# Binding the strands and loops of Sinorhizobium avidin

The surface under review is a set of strands on avidin from Sinorhizobium, together with the loops beside them. It mixes aromatic and aliphatic side chains with polar groups and accessible backbone, and a 66-residue minibinder covers it.

Target sequence: MWRCGATMILLSVMGARMRIMGGVIAALMLVSSAEAQSISAGSTWVNDGGSELTIVSISNEGELTGTYVNKVTGFDCQNETMAVKGWLDGNLLSFTVRWKNANKDCASITSWTGYFAAGKIFTDWDLVYTAANTGLPTHLKESNVFRPK

Starting binder: MEEFVEYVESKKMKDADGEEVHVAIYKMKDGRFAFEPNRVADGQIIIADKYPVVDSIDDVSVRVQQ

The predicted pose of the binder on its target:
């Protein structure tokens, strides 16, 4: 009886699969909402040092503005809210901080270049400064990975 | 006063305590090298207030671990 066998397979499999599929559908809808985590205006990102990038605006031309706060203890511009300027092109980005404050000399320029992938922003950064002891322009590079705050 | 003629490079190394340092290396007028062992994190730098002098760039890593 092919119809009874096919119906029993469909009903018993659909019964268990409908309960499982129902839970999976609900979970997929929730996962789809979570996958809307991208680089967008209003988003805040944190790295392993606890430092924070906040995206404030992205223009139609891809110009990015925001803020960056270094939260690592001991730095002269620690906890200073610094303006950033940069670019977003799909999942590619850059942003730059000009470090300065009125209280201490933290003068330098740092630029992050990177990309969004797997829910994170992977970056390399370059920092330039004038070394006070030598008077020579000097630079270095490192990396940061940012996660949603 | 010592005179510096060029910035050579920056290198990441470990100090005697195993802590990461970023050394900036400068060539001096007399042919020796100075290095600046800096601390960096999250887009900022603390520039060292001393810069030891060595005869060769190859001595920088040895000196950093002393």
């Amino acid at each position: 009886m092919w119809r009874c066998g096919a119906t029993m397979i469909l009903l018993s499999v659909m019964g268990a699969r409908m309960r499982i599929m129902g839970g999976v559908i609900a979970a997929l809808m929730l996962v789809s909402s979570a996958e809307a985590q991208s680089i967008s205006a209003g988003s805040t990102w944190v790295n392993d040092g606890g430092s924070e990038l906040t995206i404030v605006s992205i223009s139609n031309e891809g110009e990015l503005t925001g803020t960056y706060v270094n939260k690592v203890t001991g730095f002269d511009c620690q906890n200073e809210t610094m303006a950033v300027k940069g670019w977003l092109d799909g999942n590619l980005l850059s942003f730059t901080v000009r470090w300065k404050n009125a209280n201490k000399d933290c003068a330098s320029i740092t630029s992050w270049t990177g990309y969004f992938a797997a829910g994170k922003i992977f970056t390399d950064w370059d920092l330039v400064y004038t070394a006070a002891n030598t008077g020579l322009p000097t630079h270095l590079k490192e990396s940061n990975v940012f996660r949603p705050k | 006063m010592e005179e510096f003629v060029e910035y050579v490079e920056s290198k990441k190394m470990k100090d005697a305590d195993g802590e990461e340092v970023h050394v900036a290396i400068y060539k001096m007028k007399d042919g020796r090298f100075a290095f600046e062992p800096n601390r960096v994190a999250d887009g900022q730098i603390i520039i060292a207030d001393k810069y030891p002098v060595v005869d060769s760039i190859d001595d920088v890593s040895v000196r950093v671990q002393q």

Every structure and every effect on binding described here is computed, not measured.

Binder residues 39 to 45 run from strand 3 through a short loop into strand 4, meeting target F75, W99, W125, L127 and L140. Binder strands 1 and 2 lie against the target between T134 and E142. Each trial makes one or more swaps in the parent sequence, meaning the best binder so far.

## Strand faces and their neighbouring loops

Trial 1 combines A24→F and Y26→F in strand 2 with I46→V in strand 4. Binder A24 grazes target Y129 and T138, Y26 rests on target T134 and L136 and hydrogen-bonds to T138, and I46 lies against target F75. With these swaps, binding is expected to drop far below that of the parent sequence. F24 adds no real contact, F26 lacks the hydroxyl for the bond, and V46 still meets target F75. Binder Y7 and S10 also lose their bonds to the target H139 backbone, so a disturbed strand 1 may contribute.

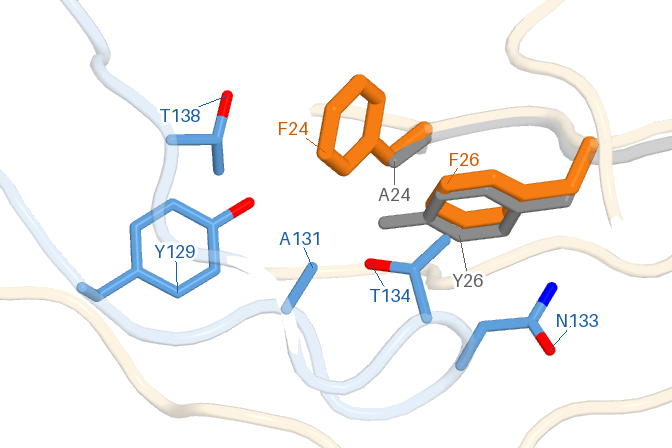
Y26→F and A24→F near target Y129, T134 and T138, with the old binder laid onto the new pose, old side chains gray, new ones orange and target residues blue. Only one of the repeated predictions is pictured each time, with dashes for its possible hydrogen bonds; the text follows the consensus of the predictions, so the two can differ.

Trial 2 makes E36→V and V40→M in strand 3 and I47→V in a loop. Binder E36 hydrogen-bonds to target Y129, I47 leans on that same residue, and V40 sits against target W125 and L140. The prediction flags this variant as probably much looser than the parent sequence. V36 cannot make the bond, M40 extends to target E142, and V47 keeps its contact. The lost bond or the longer methionine could be responsible.

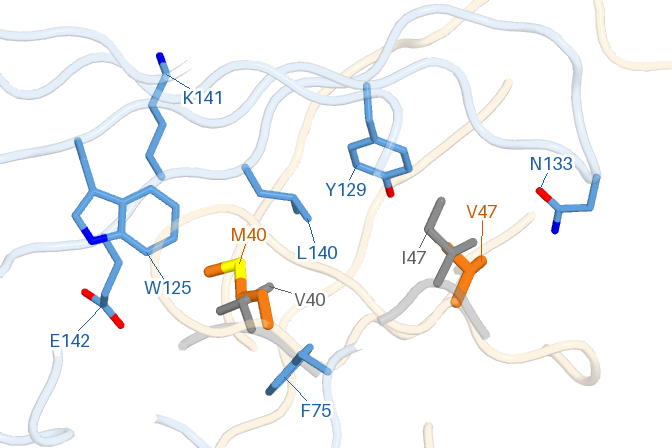
V40→M and I47→V beside target W125, Y129, L140 and E142.

Trial 3 brings A41→K in strand 3, Q44→L in strand 4 and the loop swap D49→S. Binder A41 touches target V72 and F75 and bonds through its backbone to N70. Binder Q44 fits among target N70, F75, C77 and W99, bonding to the C77 backbone, while binder D49 skims target N133. Judged against the parent sequence, the modelled hold is far weaker. K41 retains only target V72, L44 loses target C77, and S49 has no steady partner. Binder R39 loses its contacts too, suggesting that this segment no longer fits the target loop.

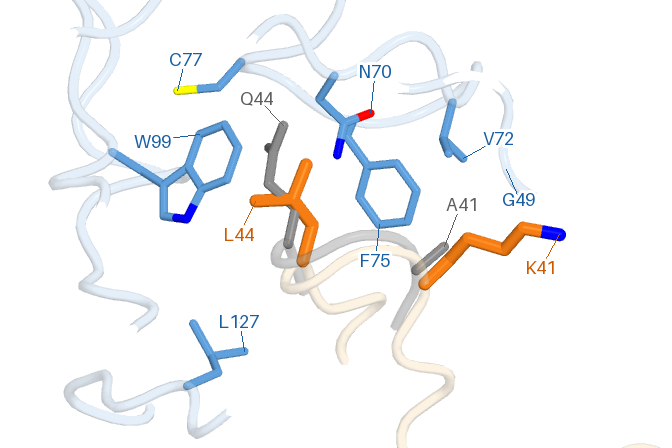
Q44→L and A41→K among target N70, V72, F75, C77 and W99.

Trial 4 tests F4→L alone, at a loop position resting on target T134. In this model, the swap appears to leave the binder worse at binding. Leucine still touches T134, so the contacts do not explain the decline.

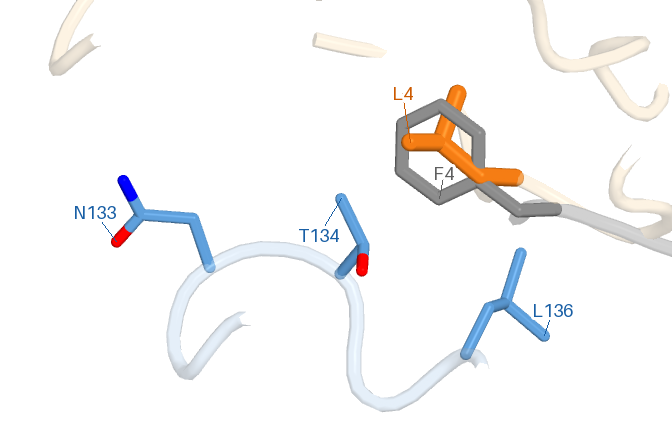
F4→L beside target N133, T134 and L136.

Trial 5 joins F4→I, E20→Q and I46→T. Binder F4 and I46 touch target T134 and F75 respectively, and E20, in strand 2, sits near the like charge of target E142. Given these swaps, binding is expected to fall well short of the parent sequence. I4 and Q20 have no stable contacts, and T46 trades its packing for a bond to the target G74 backbone. Strand 1 again loses its bonds to target H139. These losses plausibly outweigh any relief from repulsion.

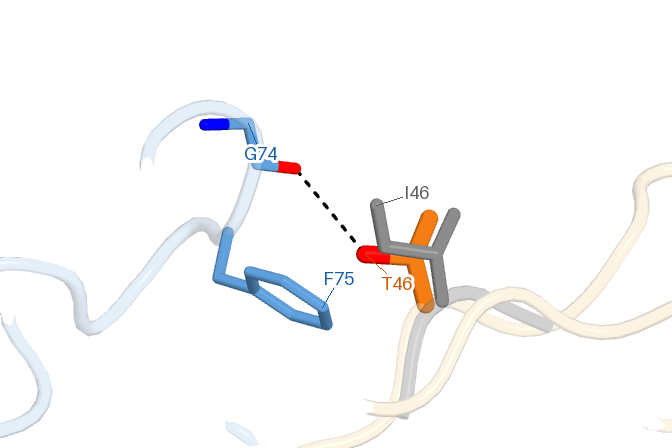
I46→T beside target G74 and F75.

## Around the target's tryptophans and F75

Trial 6 combines E6→P in strand 1 with E36→K and Q44→S. Binder E6 brushes target L136, E36 bonds to target Y129, and Q44 nestles against target F75 and W99. Binding is expected to decrease sharply relative to the parent sequence. The binder cannot be placed reliably, so its new contacts are unknown. Proline in a strand, a reversed charge and a shortened side chain are all possible causes.

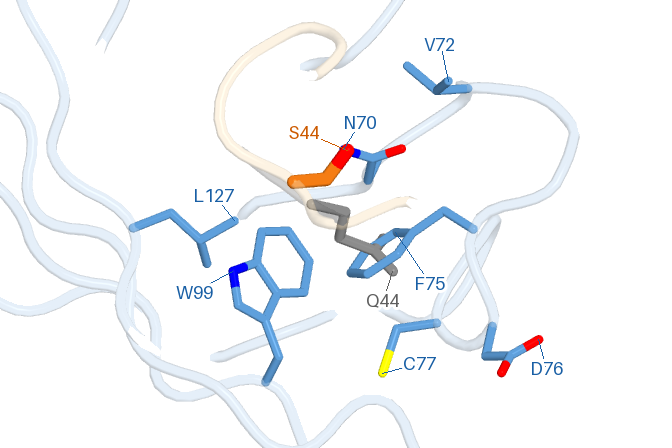
Q44→S with target N70, F75, C77 and W99.

Trial 7 makes E20→N, V40→W and I47→S. Binder E20 lies near target E142, V40 meets target W125 and L140, and I47 meets target Y129. The variant is flagged as probably far looser than the parent sequence in prediction. No dependable bound arrangement emerges. Tryptophan may crowd the valine's space, and serine offers little packing surface, but neither effect is isolated.

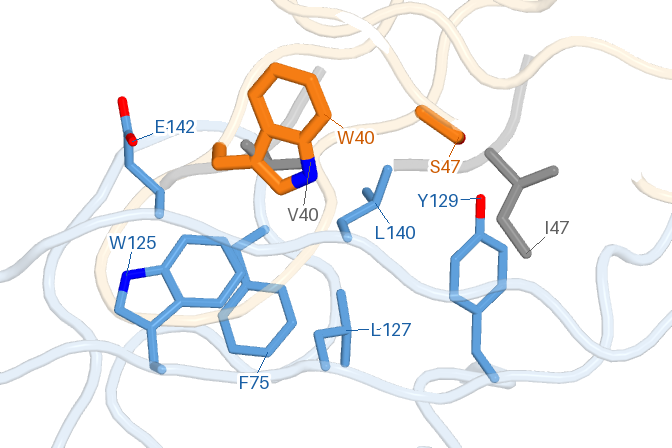
V40→W and I47→S with target W125, Y129 and L140.

Trial 8 tests only I46→Q, replacing the isoleucine on target F75. Compared with the parent sequence, the predicted hold is much looser. Q46 keeps that contact and adds hydrogen bonds to the backbone and side chain of target D76. However, binder Y7 and S10 lose their bonds to target H139, and Y7 leaves target T138. Trials 1 and 5 share these losses, suggesting that in this background a change at binder position 46 unsettles strand 1.

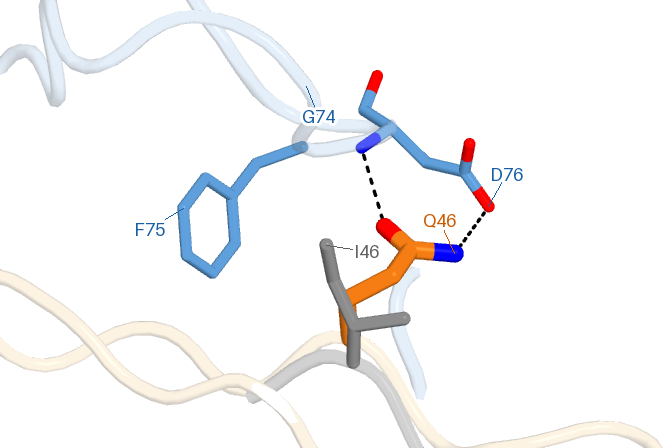
I46→Q beside target G74, F75 and D76.

## The target surface from Y129 to L140

Trial 9 introduces I47→Y where the binder loop leans on target Y129. As modelled, the binder appears about as good at binding as before, and the swap is not kept. Y47 preserves the contact and bonds to the target A107 backbone, while binder E36 switches its bond from target Y129 to N133. There seems to be room for a ring, with no net benefit.

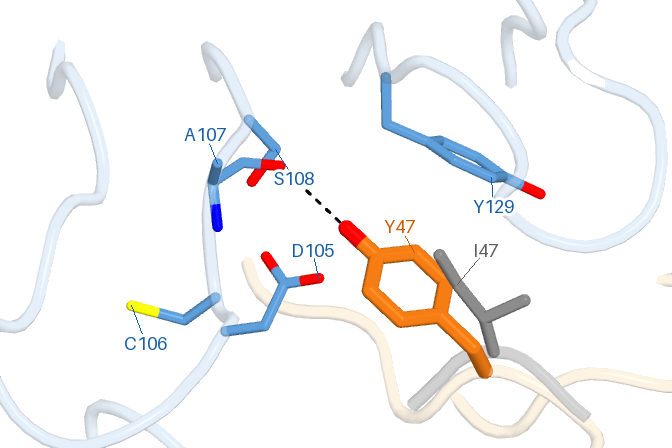
I47→Y beside target A107 and Y129.

Trial 10 makes E6→D, shortening a strand 1 residue that only brushes target L136. The variant is expected to roughly equal the parent sequence, which stays in place. D6 keeps the charge and the marginal contact, probably leaving little for the target to distinguish.

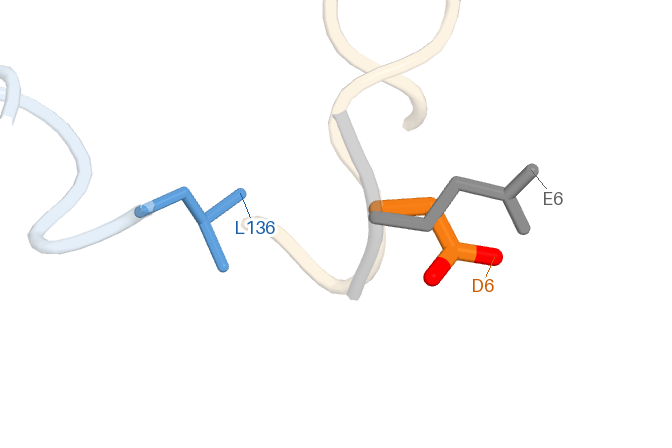
E6→D near target L136.

Trial 11 makes Y7→F in strand 1. The tyrosine lies against target T138 and H139 and hydrogen-bonds to the H139 backbone. With this swap, binding is expected to increase relative to the parent sequence, and F7 is carried forward. The ring keeps both packing partners without the bond, so the hydroxyl may not repay the cost of shedding its water. Binder E36 also switches from target Y129 to N133, although that shift accompanies no gain in trial 9.

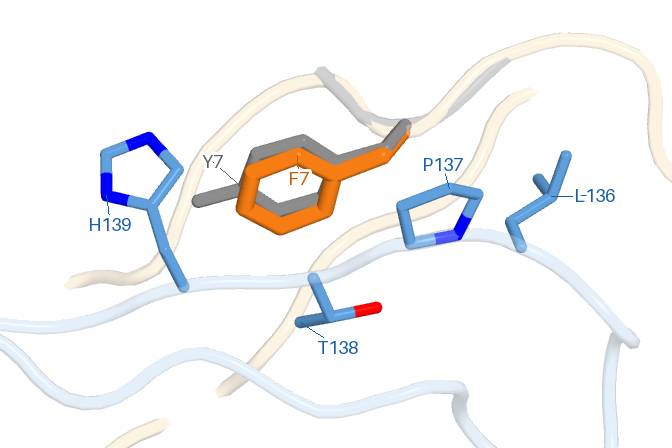
Y7→F against target T138 and H139.

Trial 12 combines F7→N, E36→G and the loop swap A48→M. Binder F7 covers target T138 and H139, while binder E36 and the A48 backbone both bond to target N133. The prediction marks this variant as probably much weaker than the parent sequence. Its position on the target is uncertain. Losing the ring, putting flexible glycine in a strand or enlarging the loop residue could each do harm.

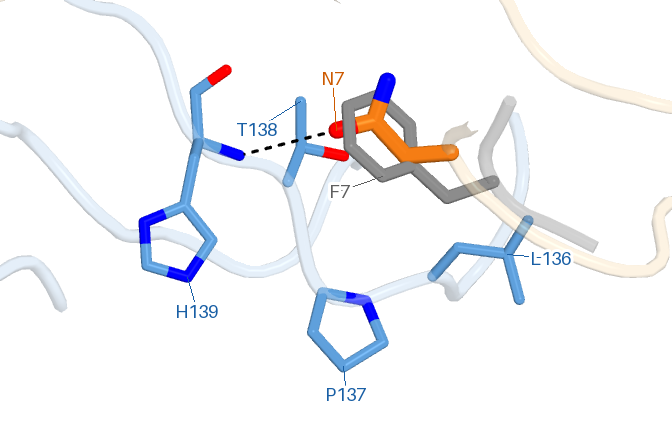
F7→N with target L136, P137, T138 and H139.

Trial 13 changes strand 4 and the following loop with I45→V, I46→Q and I47→Q. Binder I45 touches target L127 and Y129, I46 touches target F75, and I47 touches target Y129. Judged against the parent sequence, the computed hold is firmer, and all three swaps are carried forward. The old packing partners remain. V45 adds target L140, Q46 bonds to target D76, and Q47 bonds to the target A132 backbone. The glutamines seem to supply both packing and polar contacts. Since I46→Q alone fares badly in trial 8, its effect probably depends on F7 or the neighbouring swaps, and no single swap can take the credit.

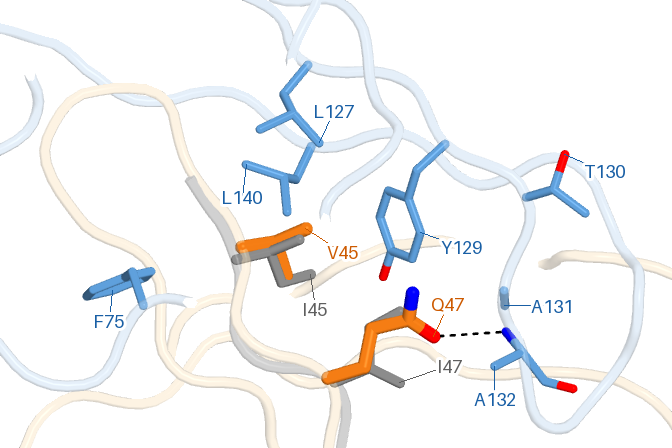
I45→V and I47→Q among target L127, Y129, A132 and L140.

## The binder's N-terminus, charged contacts and central loop

Trial 14 makes M1→N at the binder's N-terminus, where methionine has no lasting target contact. In this model, binding appears essentially no better or worse, so M1 stays. N1 bonds to the target N133 backbone and touches T134, but contacts from a potentially mobile chain end may be worth little.

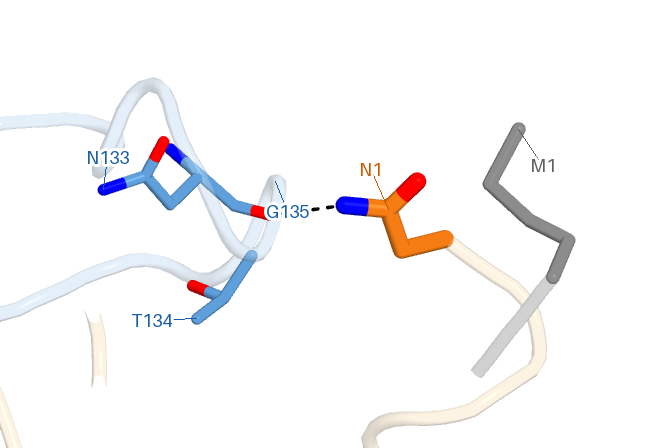
M1→N near target N133 and T134, with the old binder laid onto the new pose.

Trial 15 combines K12→E in strand 1 with E36→R and V40→I. Binder K12 forms a salt bridge with target E142, E36 bonds to target N133, and V40 rests on target W125 and L140. Given these swaps, the variant is expected to fall far short of the parent sequence. E12 now faces a like charge, R36 only grazes the target loop, and I40 keeps its partners while reaching target E142. Turning attraction into repulsion is a likely contributor, though it is not tested alone.

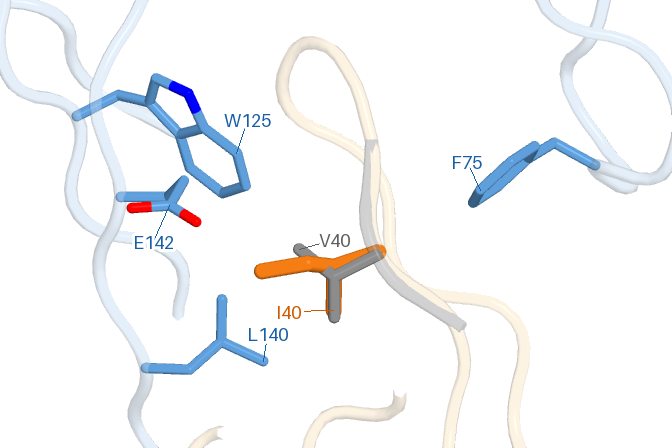
V40→I beside target W125, L140 and E142.

Trial 16 makes E6→D, G43→K and Q47→K. Binder E6 brushes target L136, the backbone of loop residue G43 bonds to target W99 and T110, and Q47 contacts target Y129 and A132. Binding is expected to decrease greatly relative to the parent sequence, and no trustworthy placement results. Because E6→D is neutral in trial 10, the lysines are the likelier cause, perhaps because a long charged side chain cannot fit where glycine sits.

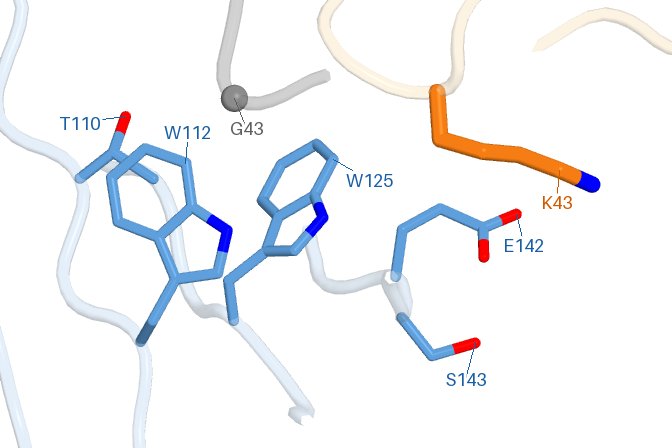
G43→K near target T110, W112 and W125, with the variant laid onto the earlier design's pose.

## The whole interface

The best design overall comes from trial 13 and carries Y7→F, I45→V, I46→Q and I47→Q. It is predicted to bind better than the starting binder, with a confidently modelled interface.

Final binder: MEEFVEFVESKKMKDADGEEVHVAIYKMKDGRFAFEPNRVADGQVQQADKYPVVDSIDDVSVRVQQ

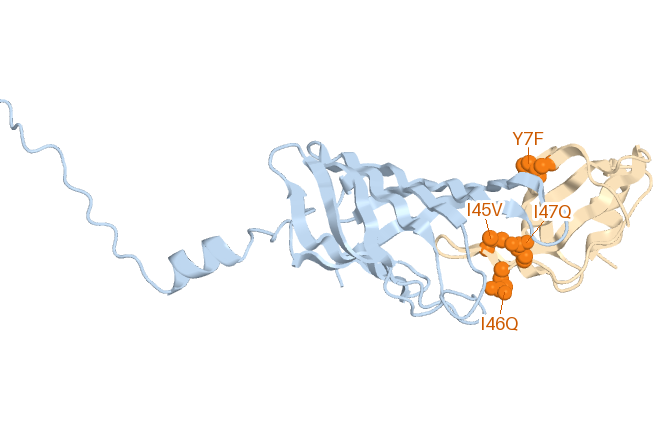
The final complex, with the target pale blue, the binder pale orange and side chains that differ from the start as orange spheres.

The predictions favor a compact binder centre: V40 against target W125 and L140, A41 against target V72 and F75, and G43 bonding through its backbone to target W99 and T110. Polar binder residues complete it, with D42 bonding to target N47, S51 and N144, and Q44 to the target C77 backbone. D42 is never varied, and the others change only in combinations.

Around that centre, they favor phenylalanine at binder positions 4 and 7, and retain Y26 for its bond to target T138 and a positive K12 opposite target E142. Binder V45, Q46 and Q47 are favored as a set alongside F7, keeping the packing on target F75 and Y129 while adding hydrogen bonds.

The predictions argue against combinations that enlarge binder positions 40, 41 or 43, remove the amide at 44, replace E36 with a nonpolar or positive residue, or put an acid at 12. They also give no reward for a new hydrogen bond when strand 1 loses its backbone bonds to target H139 and its packing on T138 in exchange.